Sequence changes in a nanobody designed against a Tribolium castaneum UPAR/Ly6 domain-containing protein

Target sequence: MARVYSLKCYYCGSENCESPSEDNCDEEETYCVAVKIDPEKKDTDYVTAMGCATENIAKSTCRDVKQRGEGNCYDCQEDLCNEKLPELK

Starting nanobody, numbered sequentially along the chain: QVQLVESGGGLAQAGGSLRLSCAASGRTVGTDAMAWFRQPPGKEREFVAAGIWSGGSTYYADSVKGRFTISRDNAKNTVYLQMNSLKPEDTAVYYCAAGFGISIRRDKYYLYWGQGTQVTVSS

All structures and outcomes here are computational predictions; none was measured in an assay.

Step 1. Y59->L left predicted binding unchanged, and the starting design remained the incumbent. In CDR2, the tyrosine had rested against target helix residue I57. The shorter leucine found no lasting partner, suggesting that this contact contributed little.

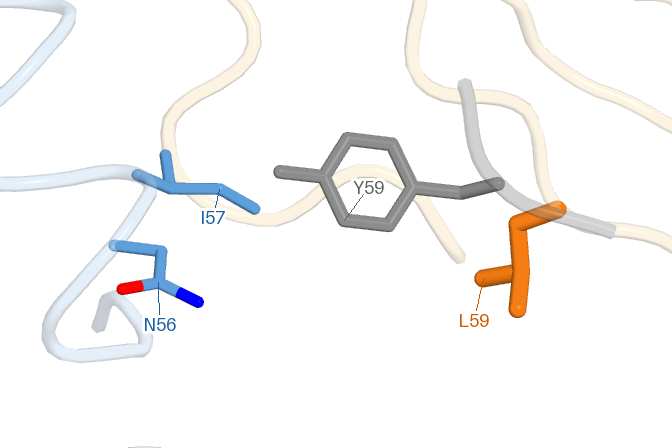
Y59->L near target N56 and I57, with the old side chain gray, the new one orange and target residues blue. Throughout, dashed lines are the polar contacts of just the one model drawn; the discussion ignores those that don't recur across predictions.

Step 2. I52->L scored level with the incumbent and was not kept. This CDR2 isoleucine also lay against target I57, which leucine only grazed. Neither that loosening nor the loss of binder K108's backbone hydrogen bond to target Y11 carried an evident cost.

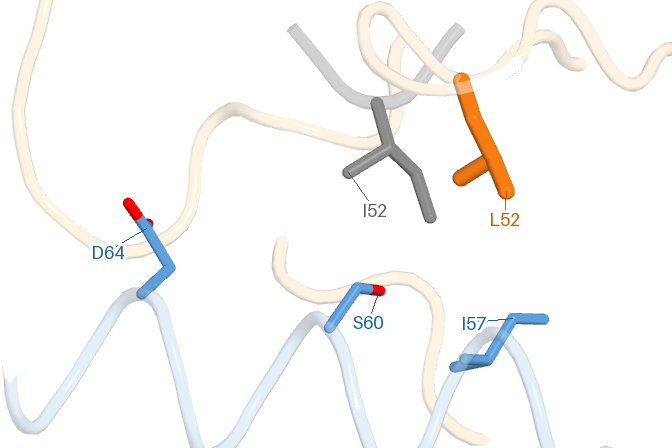
I52->L with target I57, S60 and D64.

Step 3. D32->N improved predicted binding and gave a new incumbent. The CDR1 aspartate had formed a salt bridge with target R68 but sat close to the like-charged target D64. Neutral asparagine, which can donate hydrogen bonds, bonded to and packed against target T61 and D64. Binder F100 also reached target V65. Relief of repulsion and the new bonds probably outweighed the lost bridge.

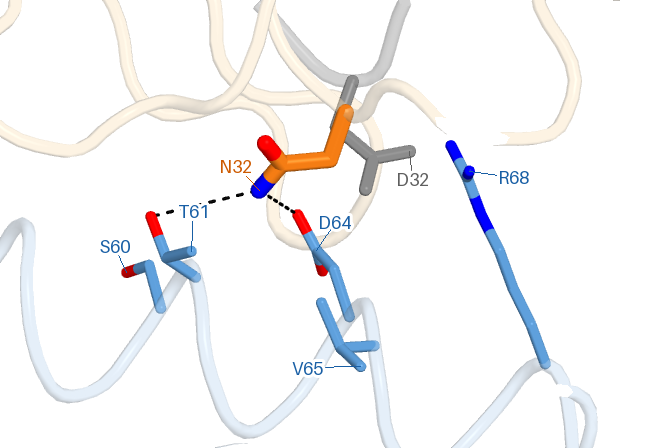
D32->N with target T61, D64 and R68.

Step 4. With S54->A + F100->Y, predicted binding was unchanged, so the incumbent stood. In CDR2, alanine traded the serine's hydrogen bonds to target D64 for simple packing. In CDR3, F100 had covered a hydrophobic patch of target V35, I37, V47, A49 and V65, whereas the more polar tyrosine kept only V47 and A49. The contacts did not explain why these losses were tolerated.

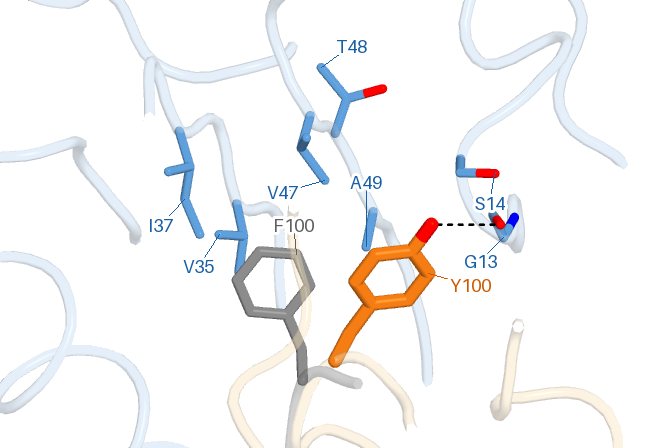
F100->Y with target V35, I37, V47 and A49.

Step 5. F100->L + L111->Q made no difference to predicted binding and was not retained. Of the same patch, leucine held only target V47 and A49. Glutamine skimmed target G13 and S14, where CDR3's L111 had packed. New contacts elsewhere, including binder V29 against target P39, may have compensated.

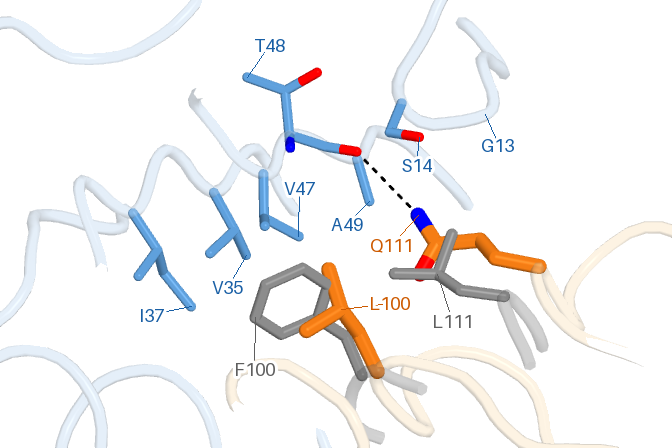
F100->L + L111->Q with target G13, S14, V47 and A49.

Step 6. S103->D + Y109->R scored below the incumbent and was dropped. In CDR3, S103 had hydrogen-bonded to target E29 and, backbone to backbone, to target C52. Y109 had lain against target Y11 and G51 and bonded to D23. The variant could not be placed reliably on the target. An acid beside E29 or the loss of aromatic packing could have been responsible.

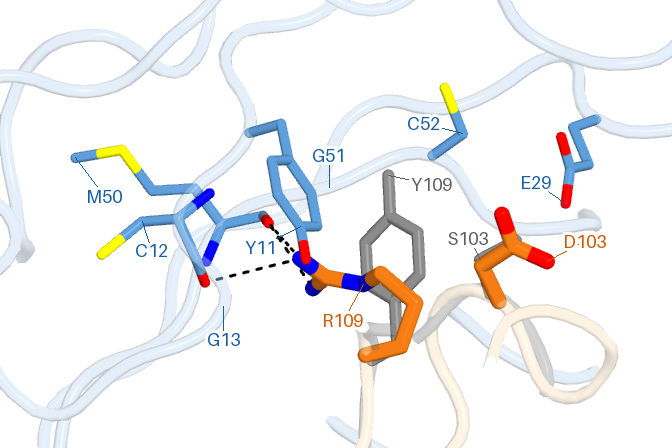
S103->D + Y109->R with target Y11, E29, G51 and C52.

Step 7. T28->D + G101->A greatly improved predicted binding, and the variant became the incumbent. CDR1's T28 had lacked a stable partner, whereas aspartate formed a salt bridge with target R68. In CDR3, alanine kept the glycine's backbone hydrogen bond to target T61 and may have stiffened the loop. Binder Y109 also gained a bond to the target C52 backbone. The gain could not be assigned to either change alone.

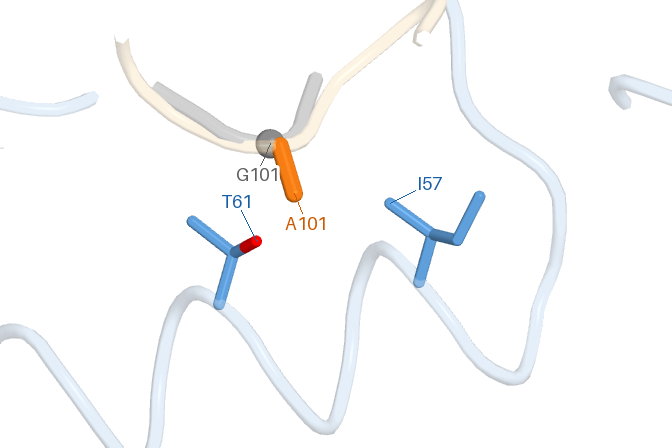
G101->A with target I57 and T61.

Step 8. Predicted binding was reduced by V29->L + A101->G, which was discarded. CDR1's valine had contacted target P39 and V47, but leucine met only P39. Glycine preserved the backbone bond to target T61, while binder Y109 lost its bond to target C52. Poorer fit or a looser loop could have accounted for the decline.

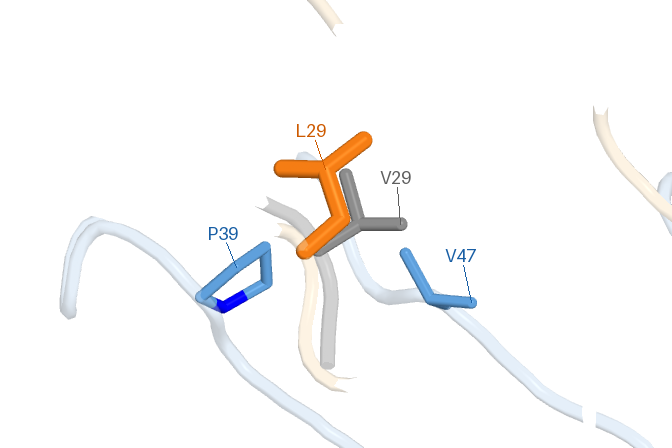
V29->L with target P39 and V47.

Step 9. L111->F reduced predicted binding, leaving the incumbent in place. Leucine had packed against target G13, and the larger ring extended to S14 and V47. However, binder I102 lost target C52, and binder R27 switched its salt bridge from target E40 to E70. The added bulk may have disturbed neighboring contacts.

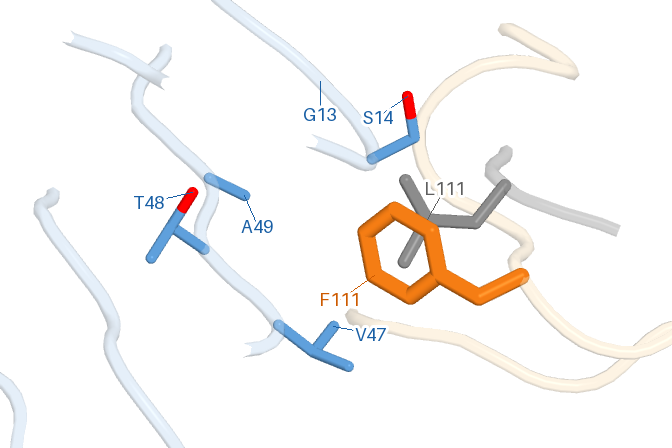
L111->F with target G13, S14 and V47.

Step 10. R106->S + L111->I scored far below the incumbent and was rejected. CDR3's arginine had formed salt bridges with target D23 and E29, and the short, neutral serine held neither. Isoleucine merely brushed target G13 and V47. Losing the positive charge between two acids was a plausible cause, although it was not tested alone.

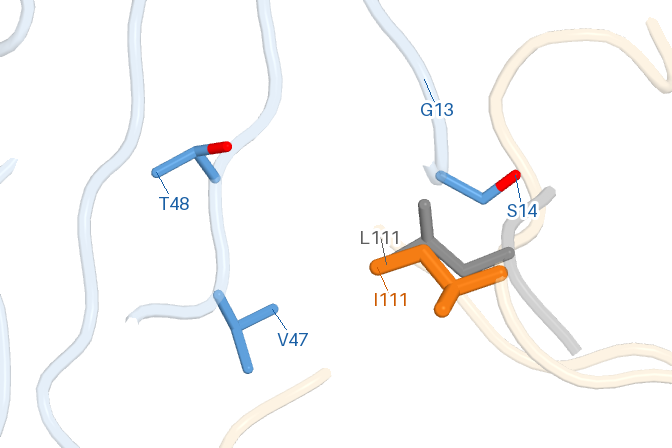
L111->I with target G13, S14 and V47.

Step 11. S103->N + Y112->N lowered predicted binding and was set aside. Asparagine at 103 kept the hydrogen bond to target E29 but lost the backbone pairing with target C52. CDR3's Y112 had only grazed target E15 and V47, and its replacement made no persistent contact. Binder F100 and I102 also lost some packing, suggesting that either change could have shifted the loop.

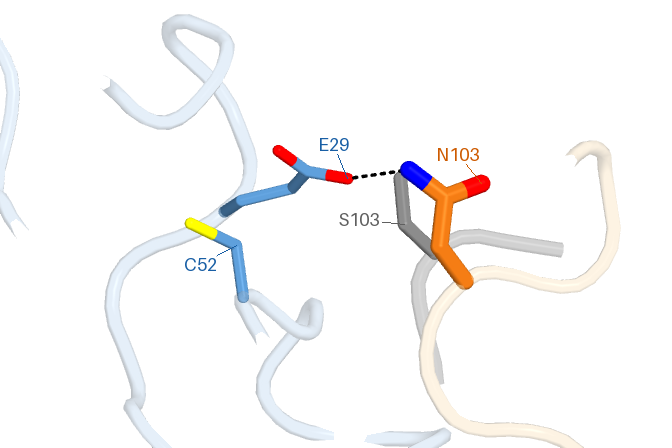
S103->N with target E29 and C52.

Step 12. On its own, V29->L scored below the incumbent and was not adopted. As in step 8, leucine retained target P39 but lost V47, and binder Y109 lost its bond to target C52. The compact valine apparently fitted better. Because this change sufficed for a decline, step 8 did not establish a benefit from A101.

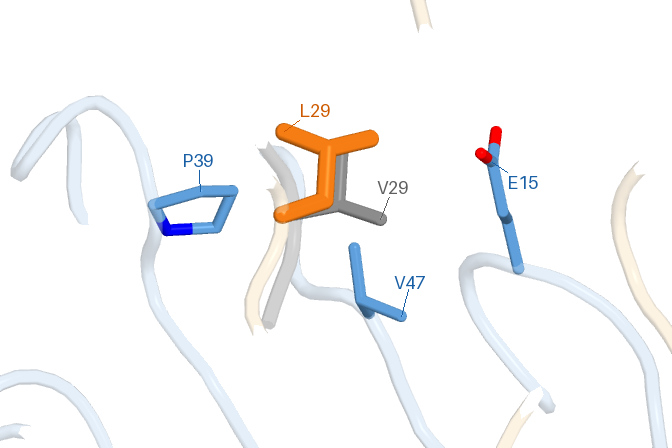
V29->L with target E15, P39 and V47.

Step 13. A101->Y sharply reduced predicted binding, and alanine was retained. Both glycine and alanine had allowed a backbone hydrogen bond to target T61, but tyrosine yielded no dependable model of the complex. There was probably no room for a ring so close to the target helix.

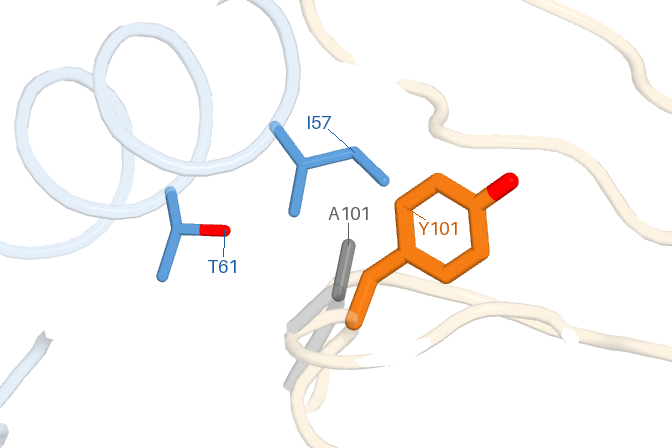
A101->Y with target I57 and T61.

Step 14. I102->L scored above the incumbent and replaced it. The CDR3 isoleucine had packed against target A49, G51 and C52. Leucine instead met target V33 and M50, and neighboring binder S103 gained packing against C52. With size and hydrophobicity conserved, branching farther from the backbone probably suited the shape of the target sheet better.

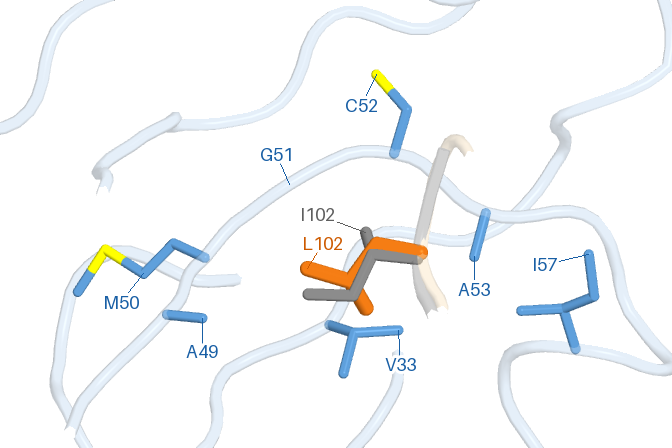
I102->L with target V33, A49, M50, G51 and C52.

Step 15. Under S57->L + L111->F, predicted binding was reduced and the incumbent was kept. CDR2's serine had no regular partner, and leucine made only glancing contact with target S60. Phenylalanine retained target G13 but exchanged S14 for A49, while binder D28 lost its backbone bond to target R68. The result resembled step 9, so the effect of S57->L remained unclear.

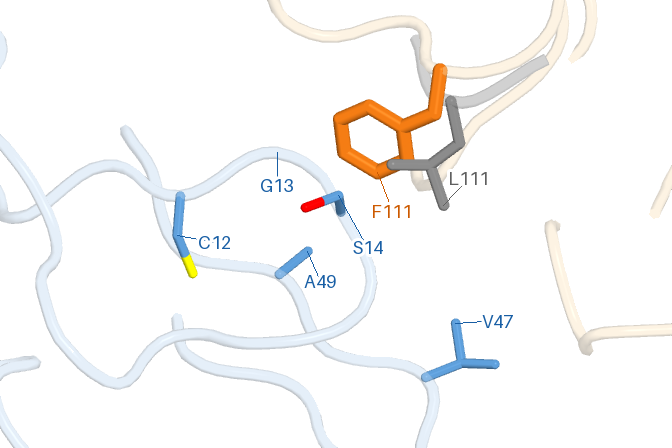
L111->F with target G13, S14, V47 and A49.

Step 16. L111->F alone again scored below the incumbent and was not carried forward. The ring contacted target G13 and S14, just as leucine had. In CDR1, however, D28 lost both its backbone bond and its salt bridge to target R68, and V29 lost target V47. The bulk may have altered how the whole nanobody sat on the target.

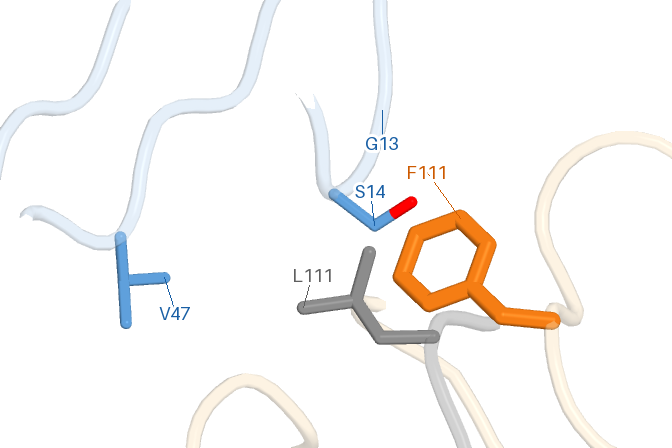
L111->F with target G13, S14 and V47.

Step 17. F100->L + L102->I greatly reduced predicted binding and was discarded. Leucine at 100 kept only target I37 from the hydrophobic patch, and isoleucine at 102 exchanged target V33 and M50 for A49 and G51. Binder D28 also lost its salt bridge to target R68. Reversing step 14 probably explained part of the drop. F100->L may have added to it, despite being tolerated in a different background in step 5.

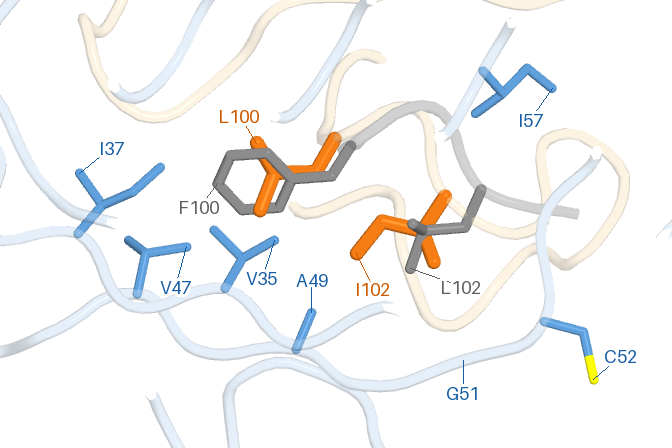
F100->L + L102->I with target I37, V47, A49 and G51.

The best design was the incumbent from step 14, carrying T28->D + D32->N + G101->A + I102->L. It scored far above the starting nanobody and had a confidently predicted interface.

Final sequence: QVQLVESGGGLAQAGGSLRLSCAASGRDVGTNAMAWFRQPPGKEREFVAAGIWSGGSTYYADSVKGRFTISRDNAKNTVYLQMNSLKPEDTAVYYCAAGFALSIRRDKYYLYWGQGTQVTVSS

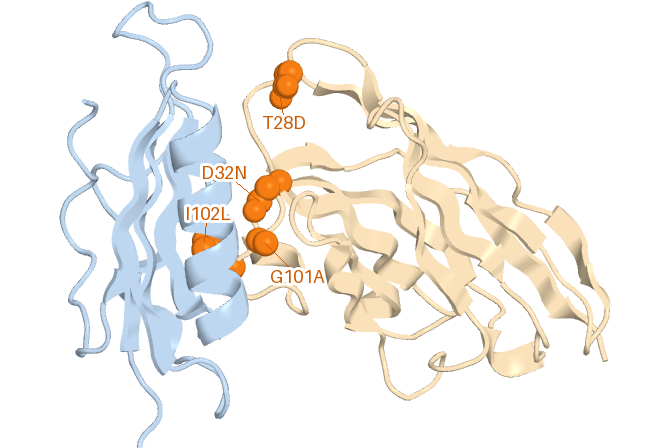
The final complex, with the target pale blue, the binder pale orange and the side chains that differ from the start shown as orange spheres.

Overall, the predictions favored a binder that covered the target's hydrophobic sheet with CDR3 and matched the charges around it. Binder position 102 preferred leucine against target V33 and M50. Phenylalanine at 100 covered the neighboring patch most fully, although replacements were sometimes tolerated. Position 101 needed a small residue beside target T61. At the target helix, the favored arrangement was a neutral amide at binder 32 facing D64 and an aspartate at binder 28 facing R68, the latter tested only together with A101.

The best design also kept binder R106 against the target acids D23 and E29, S103 against target E29 and C52, and Y109 on target Y11 and G51. Variants that replaced them scored lower, though always with a second change present. Binder positions 52, 54 and 59 appeared more permissive. The predictions disfavored an acid at binder 32, leucine in place of valine at 29, and bulky rings at 101 or 111.